User: Which surface of the target does this 94-residue minibinder cover? The target is 2-C-methyl-D-erythritol 4-phosphate cytidylyltransferase from Gammaproteobacteria.

Target: MNPIQRNSDRCWSVVPAAGNGSRMQAVLPKQYLTLNNKTVIELTLGKLLHIAEISGVVVCHADSDTRFGELAIAKHPRIFAAIGGTERAHSVFNGLGYLRDMAQSDDADWVMVHDAARPCVSHASLERLLGHCRKTGRGAILASPVADTLKRQQANTPIITETVSRDNLWQAHTPQCFRLGELHAALKAALSTGVAITDEASAIEHCGGSVDLIEDSRDNIKITRPEDLALAGFILGQQALNW

Starting binder: HLSDEEQRAVDEARIAELEARLDELFRQYDAVDPSDRERRRDLIAQIIEALSEVFEIVEAMKEREVDPARVAELQAWLDELLDQFADLIGQPRR

Structure prediction before any mutation:
Amino acid sequence: MNPIQRNSDRCWSVVPAAGNGSRMQAVLPKQYLTLNNKTVIELTLGKLLHIAEISGVVVCHADSDTRFGELAIAKHPRIFAAIGGTERAHSVFNGLGYLRDMAQSDDADWVMVHDAARPCVSHASLERLLGHCRKTGRGAILASPVADTLKRQQANTPIITETVSRDNLWQAHTPQCFRLGELHAALKAALSTGVAITDEASAIEHCGGSVDLIEDSRDNIKITRPEDLALAGFILGQQALNW
Amino acid sequence: HLSDEEQRAVDEARIAELEARLDELFRQYDAVDPSDRERRRDLIAQIIEALSEVFEIVEAMKEREVDPARVAELQAWLDELLDQFADLIGQPRR
Repeated sequence: MNPIQRNSDRCWSVVPAAGNGSRMQAVLPKQYLTLNNKTVIELTLGKLLHIAEISGVVVCHADSDTRFGELAIAKHPRIFAAIGGTERAHSVFNGLGYLRDMAQSDDADWVMVHDAARPCVSHASLERLLGHCRKTGRGAILASPVADTLKRQQANTPIITETVSRDNLWQAHTPQCFRLGELHAALKAALSTGVAITDEASAIEHCGGSVDLIEDSRDNIKITRPEDLALAGFILGQQALNW
Repeated sequence: HLSDEEQRAVDEARIAELEARLDELFRQYDAVDPSDRERRRDLIAQIIEALSEVFEIVEAMKEREVDPARVAELQAWLDELLDQFADLIGQPRR
């Protein structure tokens, strides 16, 4: 039951950053790898802080994380820290809880959930995403159309069973933007029932909510492998030249 | 465009202005009716804006390697303001 519907133009961000980034024996989580003399997470947070309409950013880091607090940006007045959980969804849930405990937040406020390892998101995409949510009242995600032909594998074999149509298929990016109360409730439900979710949109979908697509550049890469770091550096360099 | 000396003078003048503004904003917030949520949120936004500018000025001074004693003094003052702000919004820093 939804007894009260309110509109808010305020926006927050939650950045899950409690993931280990470990591919066995990796000592340094990938959001702490350096690029252009800054950590990946600093570059990512800088993109969010550049948006004046984002009232604050909650970074959800592991309880054992001793690095985040050492970064100068951790003291920025719009940066807040919360303890994340064992999985990405738990970290996001904890960050939303942190926001809900703040005196200045409201369940009607917008929240952008954004990966710590996506430093290349553009200002234009962030503005289109927030603008869409404000105008329509609906949640939305950044995404790009699938570019390559998709194949289905016979499980655990090298055998291709079919070519999957990419018509109307998209690769989800972040940020993903939803109303604070709605997203918190959706994640609570998904976590309590054990439904597998991979992103914030899937939690909303599970609860029967609708999610809009906002086309994003393929340049909004997630750094998951070492070669992605060099590509991110090139993209960031091009962004500085092309505004 | 500005020499380091000229930029230092601009920064110090702006910091003095921001200090006066932050004192007034905190005073206004303490006086606001807690039930007036929009006024409270507006004041918080203005405090964040002012603190963010102080933060950015101090970080730029560190990068230019300006007078380390003065930078340390400004950083301590900023840390006190950030603690005060965290208490004000009910989100104490660790």

Model: It covers a patch of helix, loop and strand from target Ala72 to Phe80, along with Arg10 and residues between Tyr98 and Asp106. The binder's second and third helices supply most of the contacts. All structures and binding effects here are model predictions, and experiments might show something different.

User: Each round is compared with the reference, the best design so far. What happens with binder Glu38 to Asn and Leu51 to Tyr, both in helix 2?

Model: The design ranks far worse and cannot be placed reliably on the target. Glu38 originally forms a salt bridge with target Arg10, and Leu51 rests against target Pro77. Either the lost charge or the bulkier ring could be responsible.

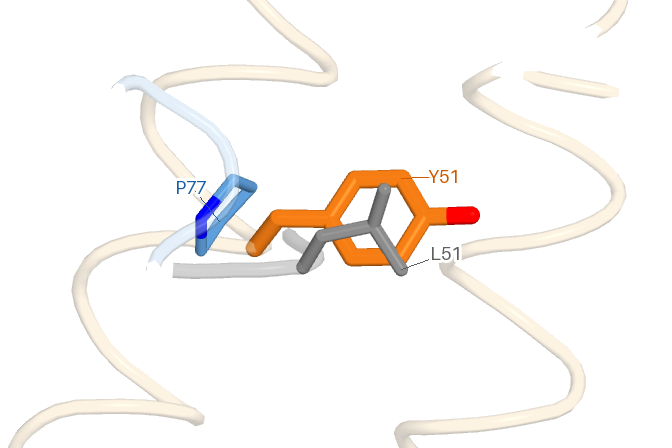
Binder Leu51 to Tyr is shown near target Pro77, with the old side chain gray, the new one orange and the target blue. Throughout, dashed lines are the polar contacts of just the one model drawn; the text follows the consensus of the predictions, so the two can differ.

User: What about binder Ile48 to Arg, in the same helix?

Model: Predicted affinity is essentially unchanged, so the reference stays. Ile48 touches target Arg78, and arginine also reaches Pro77. Elsewhere, links to target His76 and Lys38 appear while salt bridges to Asp106 and Lys75 disappear, so gains and losses may cancel.

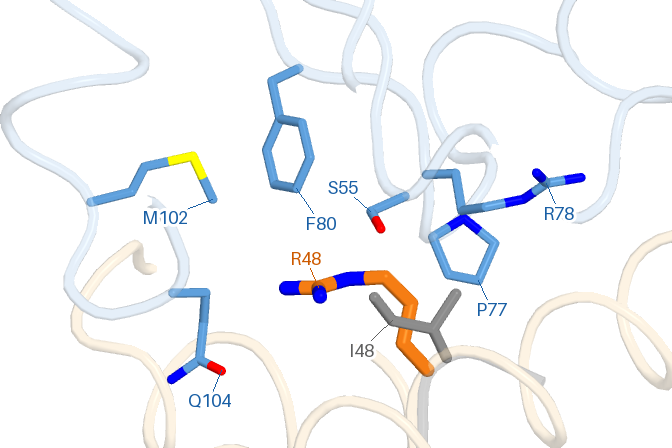
Binder Ile48 to Arg appears with target Pro77, Arg78 and Phe80.

User: And binder Ile44 to His with Phe55 to Thr, also in helix 2?

Model: This pair is predicted to bind far worse, with no dependable placement. Ile44 normally meets target Gln104, while Phe55 lies against target Ala72, Lys75, His76 and Pro77. Both replacements make a hydrophobic contact more polar, but their effects cannot be separated.

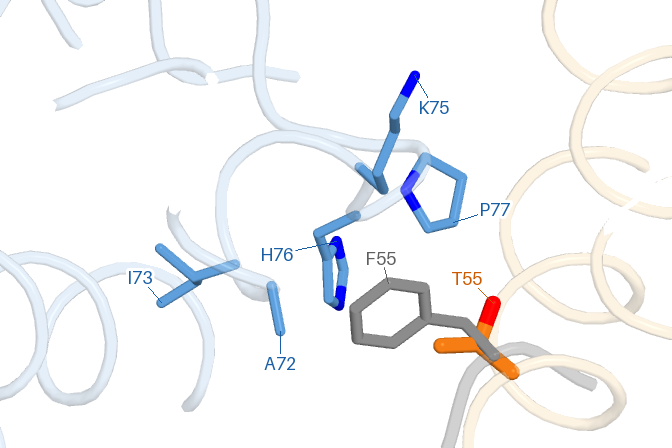
Binder Phe55 to Thr is drawn beside target Ala72, Lys75, His76 and Pro77.

User: How does binder Phe55 to Val fare alone?

Model: It ranks far worse, again without a trustworthy bound structure. Valine is hydrophobic, but probably too short to cover the target surface that the ring spans from Ala72 to Pro77.

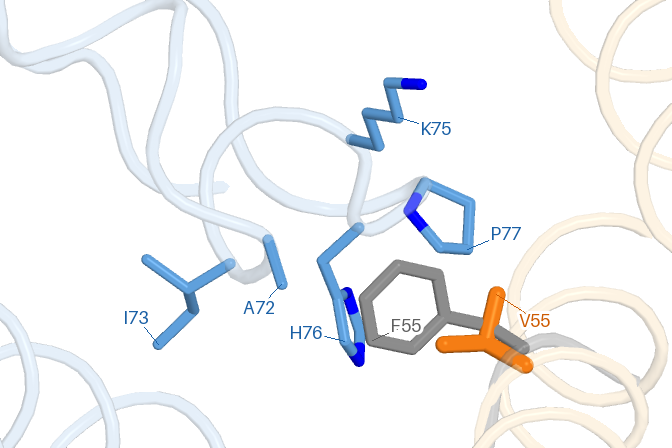
Target Ala72, Lys75, His76 and Pro77 accompany binder Phe55 to Val.

User: And binder Phe55 to Trp?

Model: Predicted affinity increases greatly, making this the new reference. Tryptophan keeps phenylalanine's contacts and adds a hydrogen bond to the backbone of target Ala72. Its broader ring and NH donor plausibly suit a site offering both nonpolar surface and exposed backbone. Binder Ile89 also gains a backbone hydrogen bond with target Ala103, while binder Gln91 loses a hydrogen bond to target Tyr98.

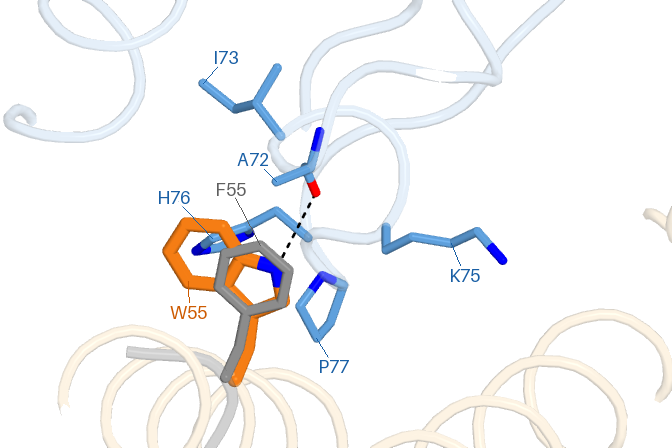
Binder Phe55 to Trp is shown with target Ala72, Lys75, His76 and Pro77.

User: With Trp55 in place, what does binder Glu49 to Leu do in helix 2?

Model: The design ranks far worse. Neither side chain touches the target consistently. Binder Arg41 loses its hydrogen bond to the backbone of target Gln104, but local contacts leave the drop unexplained.

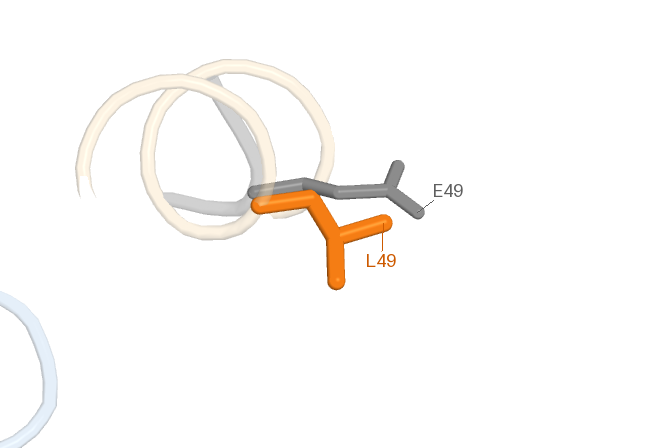
Binder Glu49 to Leu has no target residue near enough to draw.

User: How does binder Ile48 to Arg behave on this reference?

Model: Predicted affinity decreases sharply. Arginine again touches target Pro77 as well as Arg78, but binder Arg41 loses its bonds to target Gln104 and Asp106, and binder Trp55 trades target Lys75 for Ile73. Accommodating the long side chain may disturb these other contacts.

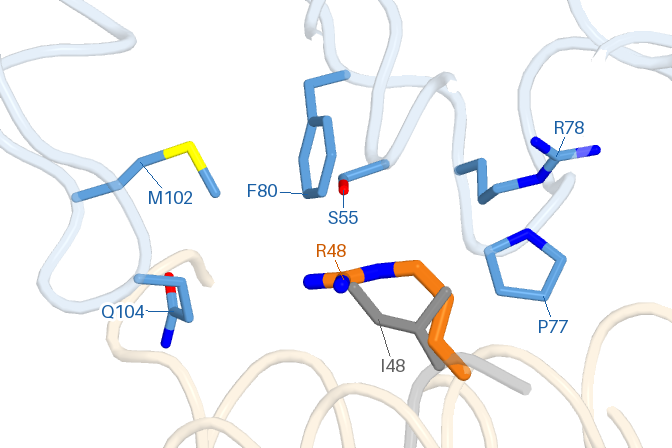
Binder Ile48 to Arg is pictured near target Pro77, Arg78 and Gln104.

User: What comes of binder Ala45 to Ser, in helix 2?

Model: It is predicted to bind worse. Neither residue has a lasting target contact, so the interface offers no explanation. Serine's weaker preference for helices might contribute.

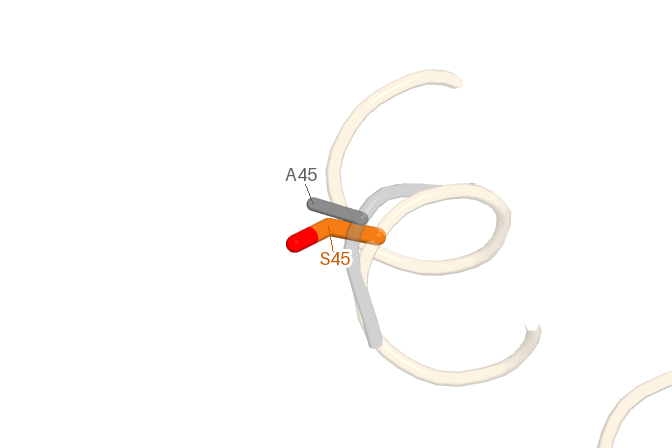
Binder Ala45 to Ser appears without nearby target residues.

User: Suppose a round combines binder Ala20 to Gly, in helix 1, with Ile48 to Arg?

Model: That ranks far worse. The binder shifts, Arg48 adds target Pro77 as before, and binder Arg41 bonds to the backbone of target Ala103 while losing its bonds to Gln104 and Asp106. Position 20 makes no steady contact. Glycine may loosen its helix, but Arg48 alone already causes a large drop.

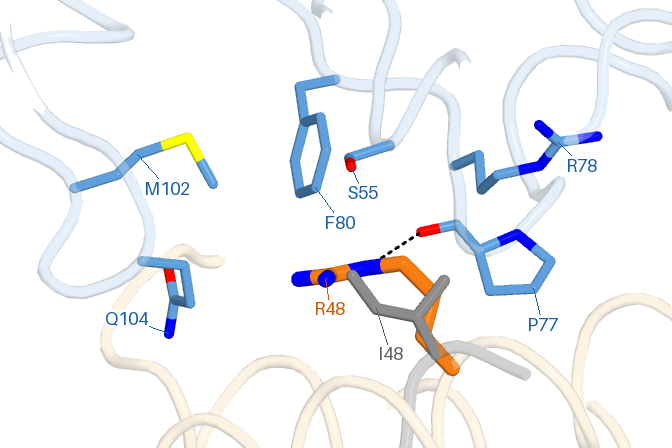
Binder Ile48 to Arg is drawn among target Pro77, Arg78 and Phe80.

User: What about binder Ile47 to Met in helix 2, with Gln91 to Lys in the tail loop?

Model: Predicted affinity decreases greatly. Position 47 stays off the interface, while residue 91 leaves target Tyr98 for Phe80 and the backbone of Ile79. Binder Trp55 also loses its hydrogen bond to target Ala72, suggesting that the disturbance extends beyond the tail.

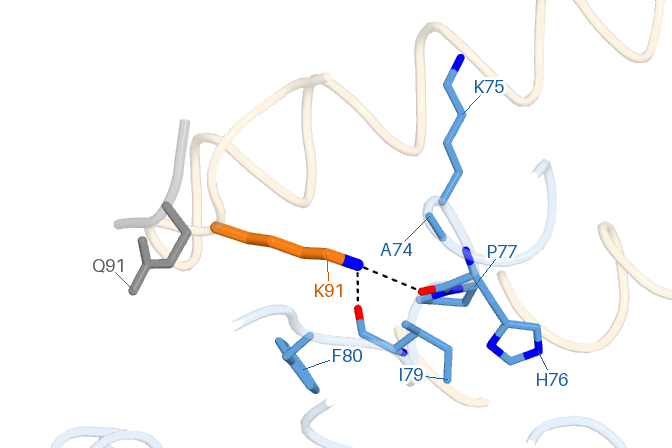
Binder Gln91 to Lys appears near target Ile79 and Phe80, with the old binder laid onto the new pose.

User: And binder Gln91 to Lys by itself?

Model: It ranks worse. Lysine gains a salt bridge with target Asp101 but gives up glutamine's hydrogen bond to the backbone of target Tyr98. Contacts with target Phe80, Ala103 and Gln104 are lost elsewhere, apparently outweighing the new charge pair.

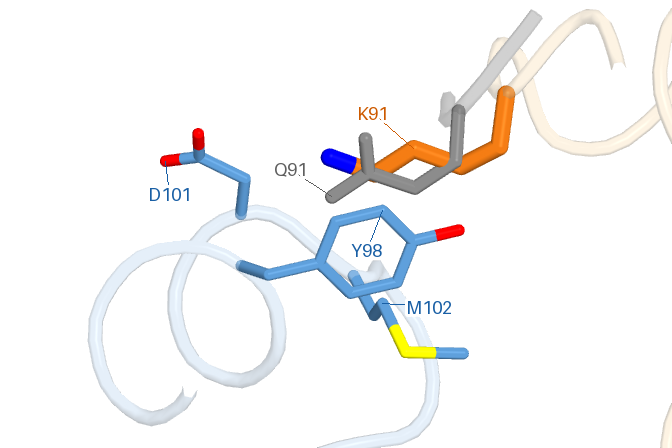
Binder Gln91 to Lys is shown beside target Tyr98, Asp101 and Met102.

User: What happens when binder Ile48 to Arg and Glu49 to Leu come together?

Model: The pair is predicted to bind better and joins Trp55 in the reference. The binder repositions, and Arg48 extends beyond target Arg78 to Pro77 and Phe80, hydrogen bonding to the Pro77 backbone. Leu49 meets target Ala52 and Arg78, where glutamate had no stable contact. The gain comes despite losing the hydrogen bond to target Ala72 and the salt bridge to Lys75. Each replacement alone ranks far worse on the same background, so they appear to cooperate in supporting the new placement.

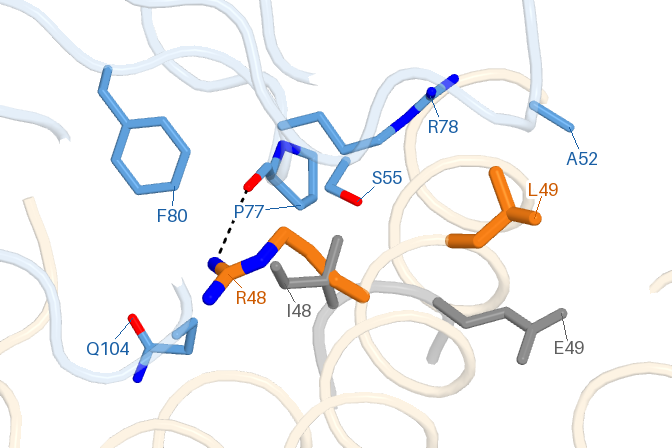
Binder Ile48 to Arg and Glu49 to Leu are shown with target Ala52, Pro77, Arg78 and Phe80.

User: From there, how do binder Asp23 to Glu, in helix 1, and Gln91 to Lys fare?

Model: Together they rank far worse. Position 23 has no regular target partner. Gln91 now only grazes target Ala103 and Gln104, whereas lysine lies against target Phe80. Helix 2 loses contacts with target Lys75, His76 and Pro77, which may explain the decline.

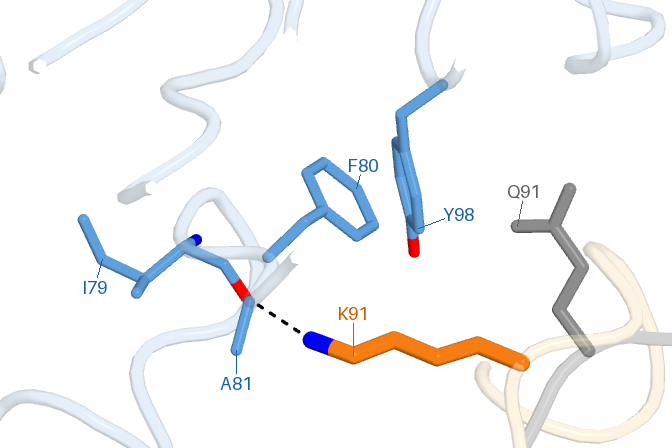
Binder Gln91 to Lys is drawn near target Phe80 and Tyr98, with the old binder overlaid on the new pose.

User: And binder Gln91 to Lys alone on this reference?

Model: Predicted affinity decreases steeply. Lysine exchanges glutamine's glancing contacts for target Tyr98 and Met102. Meanwhile, binder Glu38 loses its salt bridge to target Arg10, and binder Arg41 loses contacts with target Gln104 and Ser105. The tail's gain may come at the expense of helix 2.

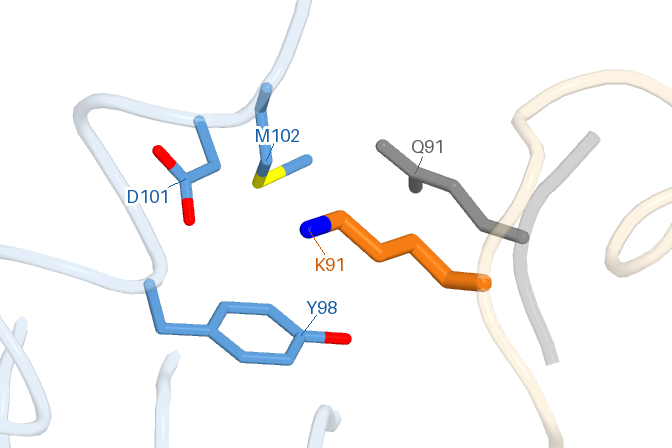
Binder Gln91 to Lys appears with target Tyr98, Asp101 and Met102, the old binder superimposed on the new pose.

User: What does binder Asp30 to Glu do in helix 1?

Model: It ranks about the same and is not kept. Neither residue engages the target, and preserving the charge probably limits any indirect effect.

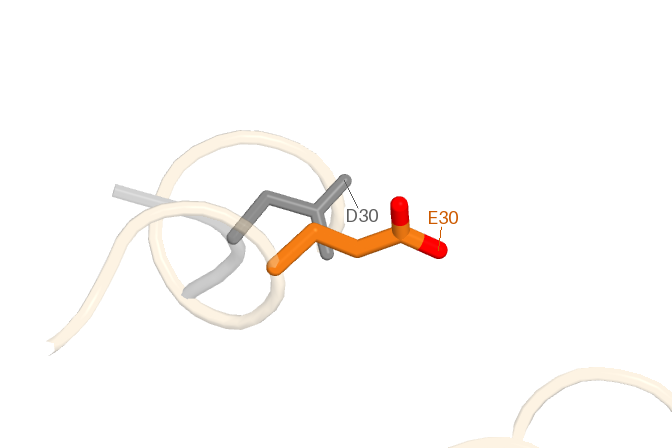
Binder Asp30 to Glu is pictured with no target residue in range.

User: And binder Val32 to Ala, in the following loop?

Model: Predicted affinity holds roughly level, and the reference stays. Neither side chain has a persistent target contact, so the lost bulk seems to matter little.

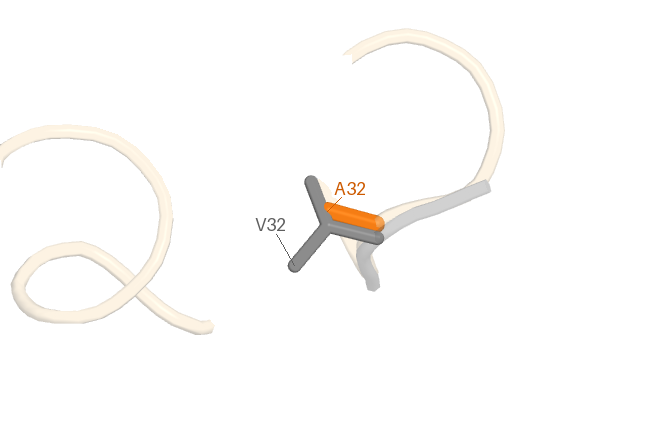
Binder Val32 to Ala has no target neighbour close enough to show.

User: How about binder Ile47 to Met with Gln91 to Lys on this reference?

Model: The design is predicted to bind far worse. Position 47 remains out of contact, and residue 91 brushes target Tyr98 and Met102 instead of Ala103 and Gln104. Binder Ser52 and Glu56 no longer rest against target Pro77 and His76, respectively, which may contribute.

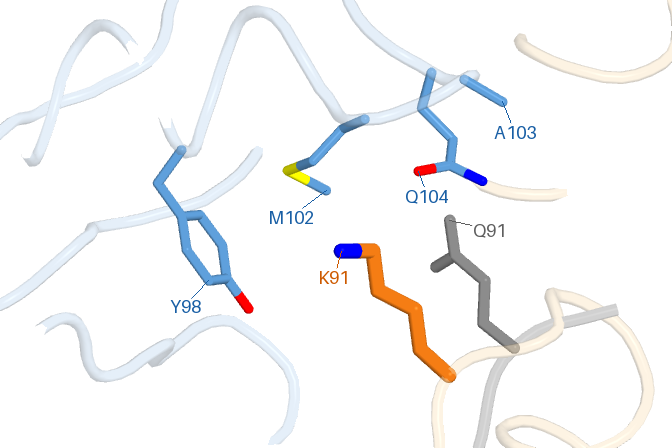
Binder Gln91 to Lys is shown with target Tyr98, Met102, Ala103 and Gln104.

User: What follows from binder Leu49 to Val and Ser52 to Asp, in helix 2?

Model: This round ranks far worse. Valine loses leucine's contacts with target Ala52 and Arg78, probably through shorter reach. Asp52 keeps serine's contact with target Pro77 and forms a salt bridge with target Arg78, but the bridges to target Arg10 and Asp106 disappear. Neither replacement can be singled out.

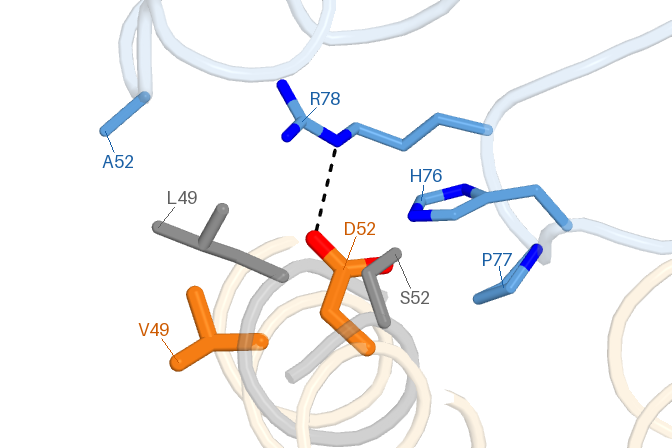
Binder Leu49 to Val and Ser52 to Asp appear beside target Ala52, Pro77 and Arg78.

User: Which design ranks best overall?

Model: The one carrying binder Ile48 to Arg, Glu49 to Leu and Phe55 to Trp. It ranks far better than the start, and its interface is predicted with confidence.

Final binder: HLSDEEQRAVDEARIAELEARLDELFRQYDAVDPSDRERRRDLIAQIRLALSEVWEIVEAMKEREVDPARVAELQAWLDELLDQFADLIGQPRR

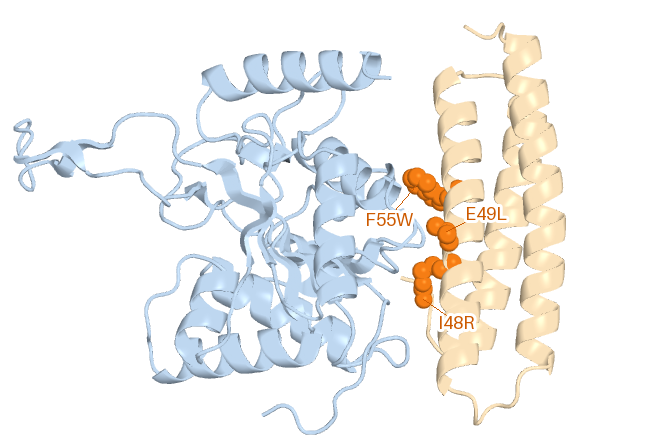
The whole final complex shows the target in pale blue and the binder in pale orange, with side chains that differ from the start as orange spheres.

User: What does this target want from a binder?

Model: The predictions favor an interface carried by helix 2. Binder position 55 does best with a large aromatic, tryptophan among those tried, against target Ala72 to Pro77. Binder Arg48 and Leu49 are favored as a pair, with arginine bonding to the backbone of target Pro77 and leucine reaching target Ala52 and Arg78. Binder Leu51, Ser52 and Leu82 also gather around target Pro77.

Charged residues flank this centre in the best model. Binder Glu38, Arg41 and Glu63 pair with target Arg10, Asp106 and Lys38, respectively, and binder Glu56 hydrogen bonds to target His76, although no round isolates their contributions.

On the binder, the predictions disfavor small side chains at 55, either Arg48 or Leu49 alone alongside Trp55, serine at 45 and lysine at 91. A new salt bridge appears to offer little when established contacts are lost along with it.